Biochemist: The target is the glycine cleavage system H protein from Leptospira borgpetersenii serovar Hardjo-bovis, and the design is an 87-residue minibinder.

Target sequence: MAETQAPAGYLFSEKHEWVKVEGDTALIGISDFAQSALGDIVFVDLPKSGKTVKQFETFGTIESVKAAEDLYAPVGGEVIESNSALSKNPGDVNSKPFDSWMIKVKGFSTSELEKLLSPEKYKALVAKLE

Starting binder: MTYAERIRRLLRRMKRDLEGVRDPEFRRLLEAVMRARTNGEILERMAALLEYAEQHDPEAADIVLPYYNAILALAIAMAEEEARRGR

Modelled complex:
Amino acid sequence: MAETQAPAGYLFSEKHEWVKVEGDTALIGISDFAQSALGDIVFVDLPKSGKTVKQFETFGTIESVKAAEDLYAPVGGEVIESNSALSKNPGDVNSKPFDSWMIKVKGFSTSELEKLLSPEKYKALVAKLE
Amino acid sequence: MTYAERIRRLLRRMKRDLEGVRDPEFRRLLEAVMRARTNGEILERMAALLEYAEQHDPEAADIVLPYYNAILALAIAMAEEEARRGR
Repeated sequence: MAETQAPAGYLFSEKHEWVKVEGDTALIGISDFAQSALGDIVFVDLPKSGKTVKQFETFGTIESVKAAEDLYAPVGGEVIESNSALSKNPGDVNSKPFDSWMIKVKGFSTSELEKLLSPEKYKALVAKLE
Repeated sequence: MTYAERIRRLLRRMKRDLEGVRDPEFRRLLEAVMRARTNGEILERMAALLEYAEQHDPEAADIVLPYYNAILALAIAMAEEEARRGR
């Protein structure tokens, strides 16, 4: 079995969402493991700018041909932007999951980041699932 | 959730995203989509809504198009599943 992708500079939830911190904002998306398990992505429903999300609560939904699944916020904060490019090309989540951020948030805390998995711990988590 | 339920949920979300469009003809076409009873009717009426929006409100068309593509993909998957069950 090939080792799952978990790039340096990213943190992960147990629900397979990633966080990349850029200054005072956090970009959020789903991992390669998650997109592979979902199959062909046909739609993402993302929140409007200004909405507040809480850590580990739903922020949106994702539709594949196979299933519809909830998206869970790996950190909380105010949504400052949702990625409108994914409306036009939802398959980017499949082809480039770590470049296909879904929302940007501000106002997350260090304590929330400390609850997330490092790339190595996330790889270990996925290895147990397979 | 069934394909039919997923398609109806996408239609409700699309209606939500279009609540700010006030053009009466656009609203009439949108309501016709919402009243459709079959996937064929949904797609046909969404195509008419999209054609109208492309001419009169391109920003609304940009909202409709992703929903159209998603519903089409699900409708195809639904039809393929029904064909497998009927063979």

What does the site look like?

Structural biologist: It centres on target strands carrying hydrophobic V42 and F43, polar T61 and acidic D45 and E63. The stretch from S64 to A68 offers backbone groups around a loop, and S87 and K88 lie in a helix. The binder faces this surface with helices 1 and 4. All the structures and binding changes here are computed predictions, not measurements. Each mutant is compared with the parent, the best design up to that point.

Biochemist: What does L10M do in helix 1?

Structural biologist: The mutant ranks higher and becomes the parent. Leucine rests against the target's F43 and E63, while methionine here keeps only F43. No added contact explains the gain, though the flexible, unbranched chain may fit the ring more comfortably.

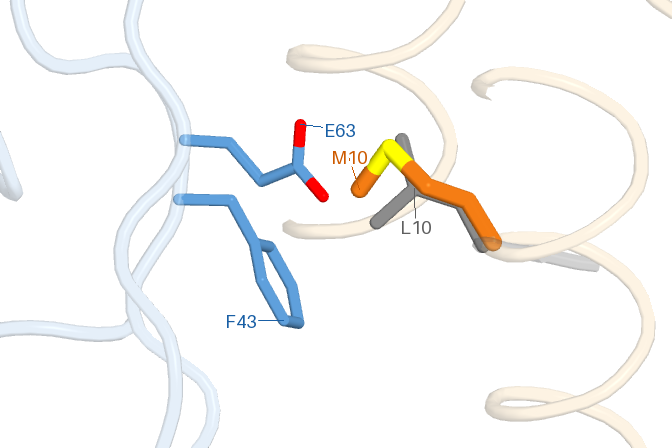
L10M beside target F43 and E63, with the old side chain gray, the new one orange and target residues blue. Throughout, dashed lines are the polar contacts of just the one model drawn; a bond that most other predictions lack is treated as absent in the text.

Biochemist: And L74E, in helix 4?

Structural biologist: Predicted affinity falls sharply. The parent's leucine only grazes target S64 and V65, yet with glutamate the binder cannot be placed reliably. A charge there may be costly to shield from water. Leucine stays.

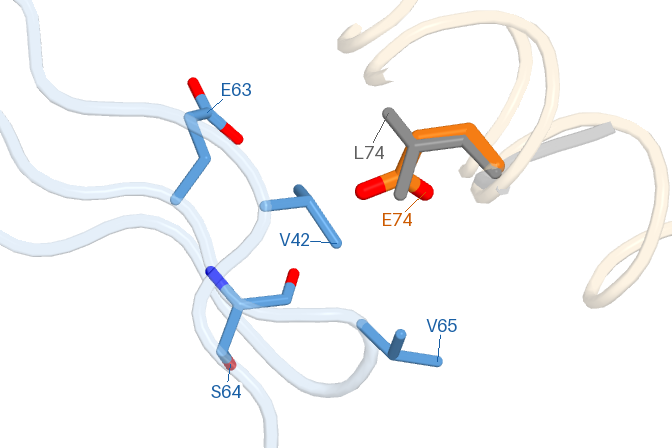
L74E laid onto the parent's pose, with target V42, E63, S64 and V65.

Biochemist: How does the binder's Y67A swap fare?

Structural biologist: It ranks far lower. The tyrosine on helix 4 lies against target F43, which alanine hardly reaches. Binder R13 picks up contact with F43, but that apparently cannot replace the lost ring.

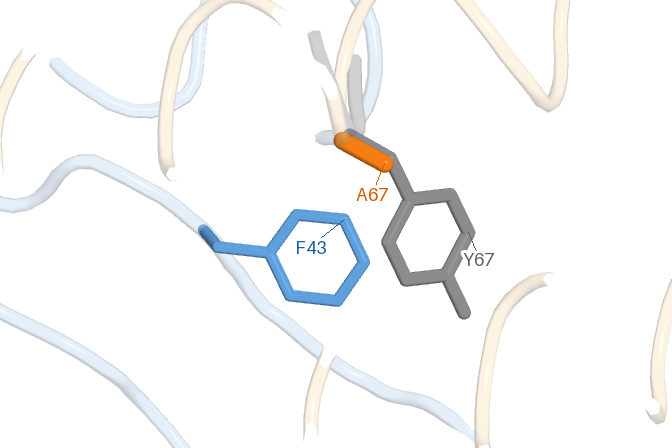
The binder's Y67A swap next to target F43.

Biochemist: What about its neighbour, with P66A?

Structural biologist: Predicted affinity rises, so the parent now carries L10M and P66A. Proline sits against target F43 and S87, and alanine only brushes them. The contacts don't explain the improvement; perhaps alanine, which suits helices well, lets helix 4 settle better.

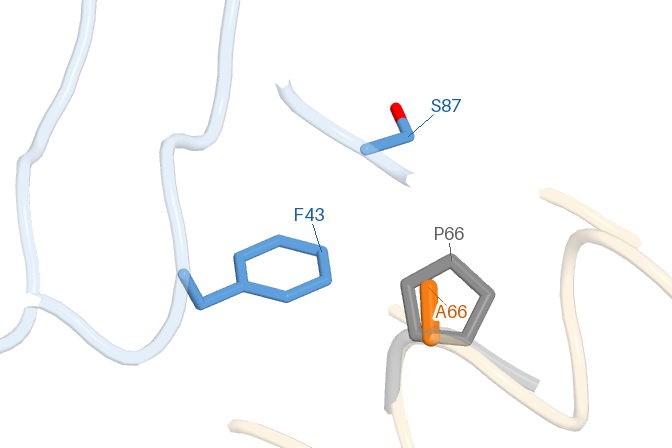
P66A with target F43 and S87.

Biochemist: Back in helix 1, what happens with R6N?

Structural biologist: That mutant ranks far below the parent. Arginine forms a salt bridge with target E63, hydrogen-bonds to the backbone of target S64, V65 and A67, and leans on that same alanine. Asparagine gives no dependable binding arrangement, probably because it has neither the reach nor the charge.

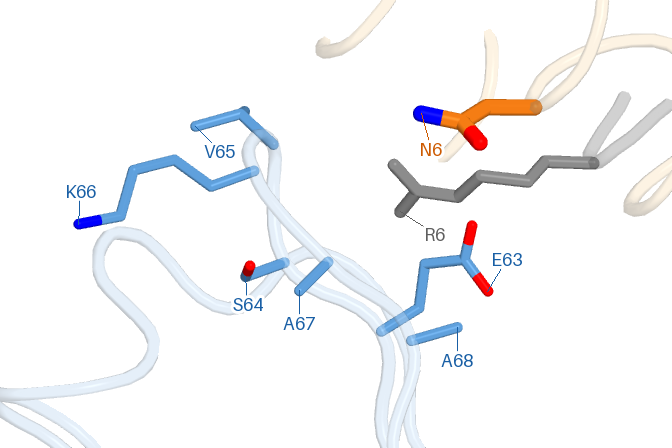
R6N alongside target residues E63 through A68.

Biochemist: And R9F, a turn along the helix?

Structural biologist: It ranks lower, and arginine stays. The salt bridge to target E63 disappears, and phenylalanine finds no lasting partner. The position seems useful for the positive charge it brings to an acidic patch.

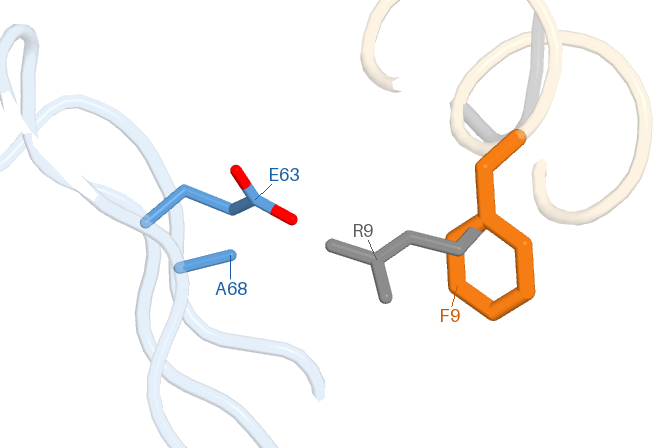
R9F with target E63 and A68.

Biochemist: What does R6K do?

Structural biologist: Predicted affinity falls steeply. Of arginine's network, lysine retains only the hydrogen bond to the backbone of target A67, and binder Y3 also loses its bond to the backbone of target V65. Charge alone appears insufficient: arginine's flat guanidinium group can donate hydrogen bonds across a wider span than lysine's amine.

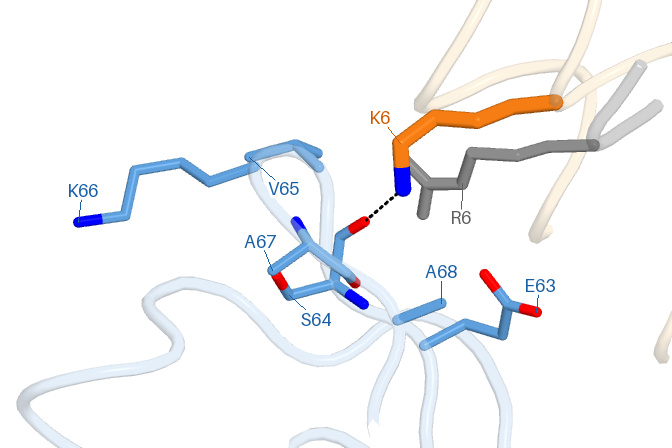
R6K and the target stretch from E63 to A68.

Biochemist: How about Y67L in the binder?

Structural biologist: This one ranks far lower. Leucine still meets target F43, as tyrosine does, while binder R13 loses its hydrogen bond to target T61. Simply touching F43 seems inadequate, which suggests that the shape of the aromatic ring matters.

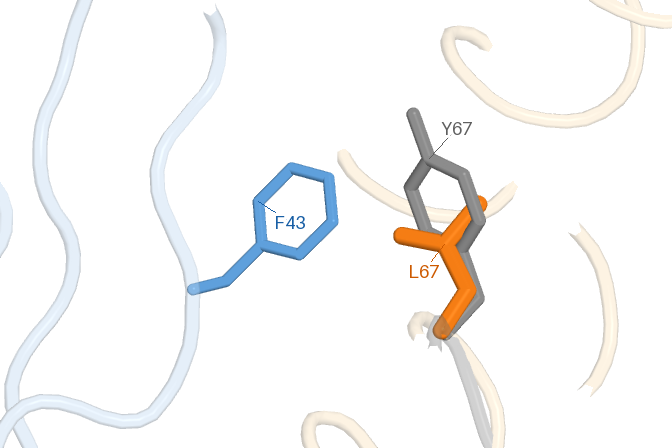
The binder's Y67L swap beside target F43.

Biochemist: And Y67W at the same position?

Structural biologist: Predicted affinity falls, though less than with leucine or alanine. Tryptophan keeps the contact with target F43, but binder M10 loses its own, and binder Y3 loses its bond to the backbone of target V65. A larger ring may partly substitute while unsettling helix 1. The parent keeps tyrosine.

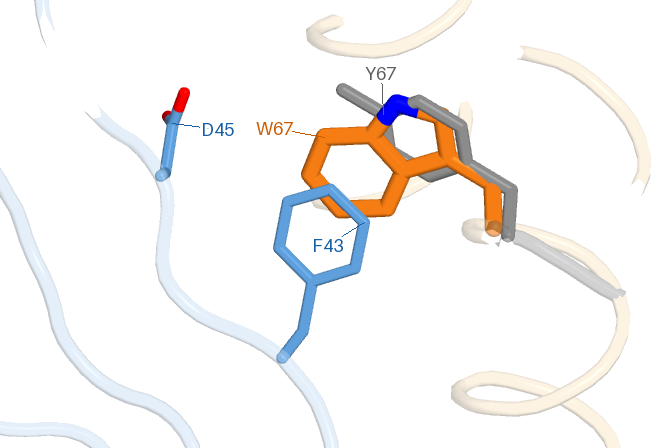
Y67W with target F43 and D45.

Biochemist: Where does R6M land?

Structural biologist: It ranks far lower, with no trustworthy placement on the target. Methionine is long, but cannot reproduce arginine's salt bridge to target E63 or its backbone hydrogen bonds. Together with asparagine and lysine, it suggests that this position needs reach, charge and hydrogen bonding at once.

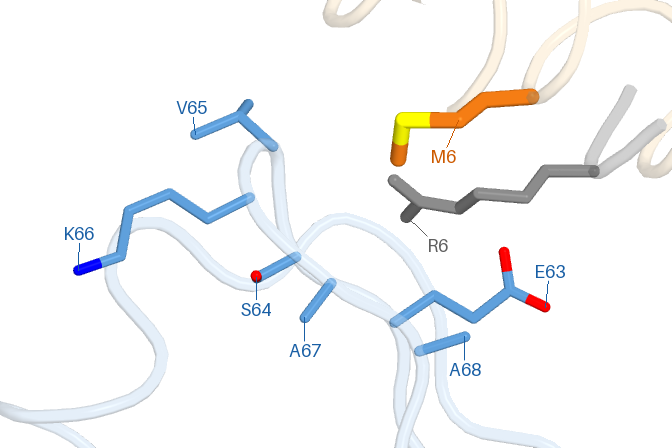
R6M near target residues E63 through A68.

Biochemist: What comes of P58D, in helix 4?

Structural biologist: The ranking is essentially unchanged, and the swap is not carried forward. Neither proline nor aspartate makes a persistent contact with the target, consistent with a position outside the interface.

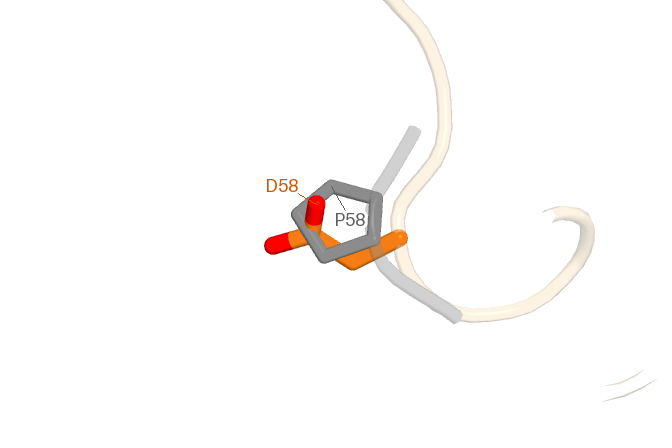
P58D, with no target residue near enough to be drawn.

Biochemist: Further along that helix, what about A70D?

Structural biologist: Predicted affinity falls a long way. Alanine nestles against target V42 and F43, whereas aspartate leaves the complex without a reliable arrangement. Burying a carboxylate against those hydrophobic side chains is the likely problem.

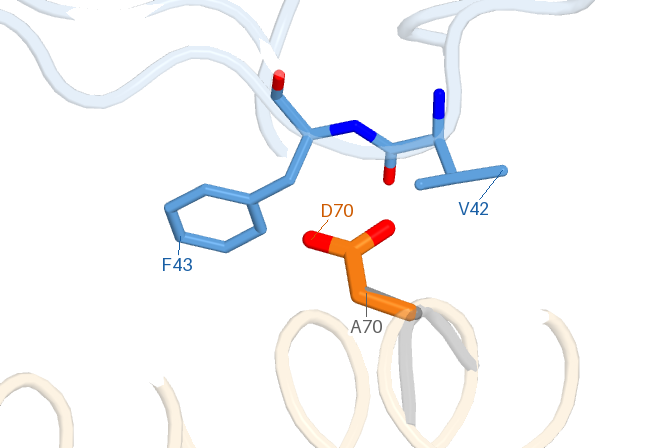
A70D laid onto the parent's pose, beside target V42 and F43.

Biochemist: And A70Y?

Structural biologist: It also ranks far lower, and again the binder's placement is uncertain. Tyrosine could in principle suit target V42 and F43, so I infer that the space alanine occupies is too tight for a ring. Alanine remains.

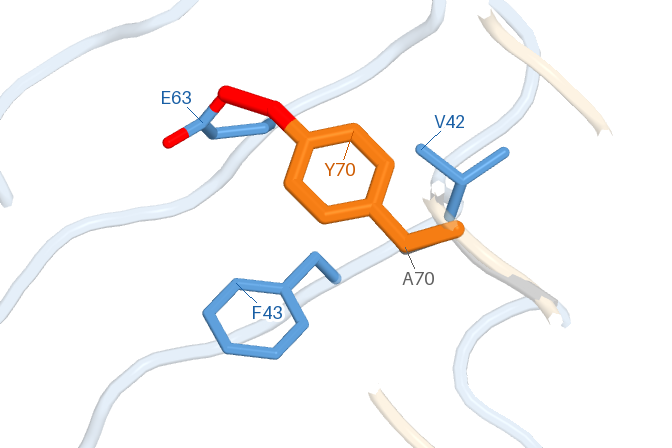
A70Y with target V42, F43 and E63.

Biochemist: What does M10R do in helix 1?

Structural biologist: Predicted affinity falls sharply. In the current parent, methionine touches target F43 and E63. Arginine keeps F43 and forms salt bridges with target D45 and E63. Binder R6 also gains packing against E63, and binder D62 pairs with target K88. However, R6 loses its bond to the backbone of target A67, and binder R13 loses its links to target T61 and E63. The new arginine may compete with its neighbours for the same acidic patch.

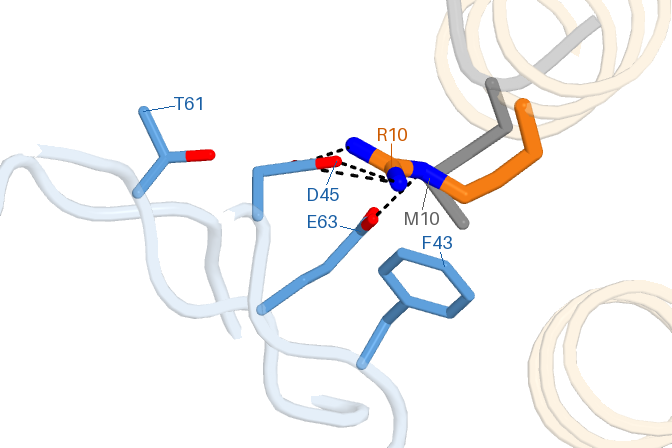
M10R among target F43, D45, T61 and E63.

Biochemist: How does the binder's A66E compare?

Structural biologist: It ranks far below the parent. Alanine lightly touches target F43 and S87, while glutamate rests on S87 alone. Binder D17 is also no longer near the like charge of target D45, which ought to help, so the contacts explain little. Possibly a charged group is unwelcome so near F43.

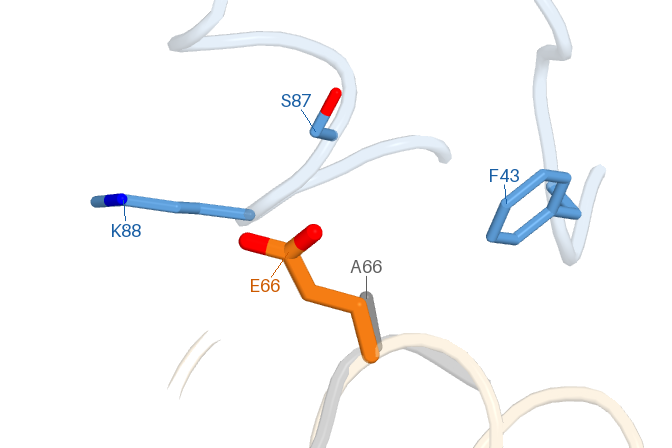
A66E with target F43, S87 and K88.

Biochemist: What happens with M10Y?

Structural biologist: There is a large fall in predicted affinity, so methionine stays. Tyrosine preserves the contacts with target F43 and E63 and adds a hydrogen bond to E63, while binder Y3 and L74 settle against target V65. But Y3 loses its bond to the V65 backbone, and binder R6 loses both its bond and its packing with target A67. As with M10R, new contacts seem to come at the expense of the R6 network.

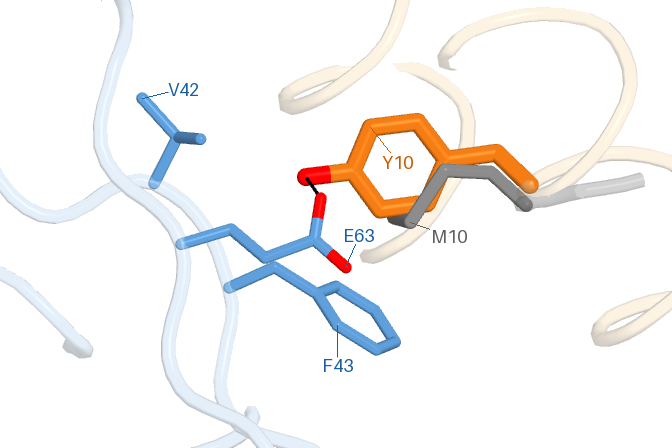
M10Y beside target V42, F43 and E63.

Biochemist: And R13W, also in helix 1?

Structural biologist: That mutant ranks higher and becomes the parent. Arginine forms salt bridges with target D45 and E63, and both touches and hydrogen-bonds to T61. Tryptophan gives up those polar links and lies across target F43, D45, T61 and E63. Binder L74 gains contact with target V65, while binder M10 loses contact with E63. Covering the strands with a broad ring plausibly outweighs the lost salt bridges.

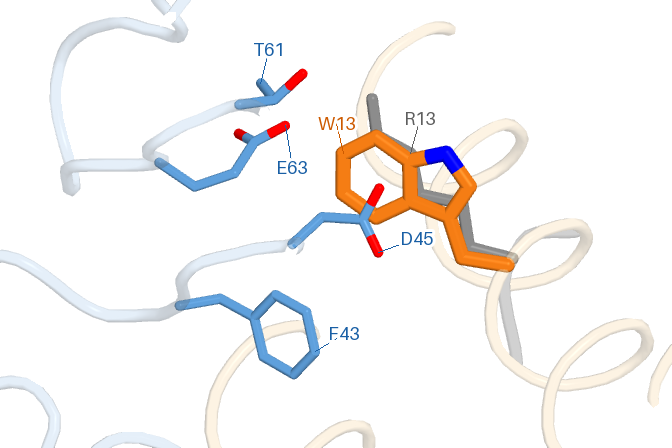
R13W with target F43, D45, T61 and E63.

Biochemist: Which design is best overall?

Structural biologist: The one carrying L10M, R13W and P66A. It ranks far higher than the starting binder, and its interface is predicted with confidence.

Its sequence is: MTYAERIRRMLRWMKRDLEGVRDPEFRRLLEAVMRARTNGEILERMAALLEYAEQHDPEAADIVLAYYNAILALAIAMAEEEARRGR

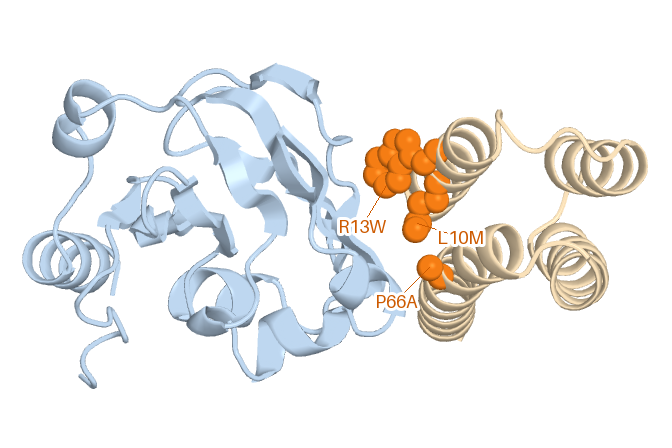
The whole final complex, with the target pale blue, the binder pale orange and the side chains changed by L10M, R13W and P66A as orange spheres.

Biochemist: So what does this target want from a binder?

Structural biologist: The predictions favor a polar anchor beside a closely fitted hydrophobic patch. The anchor is binder R6, which joins target E63 to the backbone of S64, V65 and A67; asparagine, lysine and methionine are all poor substitutes. Binder Y3 adds a bond to the backbone of target V65, and binder R9 and R16 pair with target E63 and D45 respectively, although no swap tests Y3 or R16.

Around target F43, they favor methionine at binder position 10, tryptophan at 13 and tyrosine at 67. Helix 4 does best with alanine at 66, near target S87, alanine at 70, against target V42 and F43, and leucine at 74, against target V65.

They disfavor acidic side chains at binder positions 66, 70 and 74, a bulky ring at 70, and removing the ring at 67 or the arginine at 9. They also disfavor arginine or tyrosine at 10, where extra polar contacts come with a weakened anchor.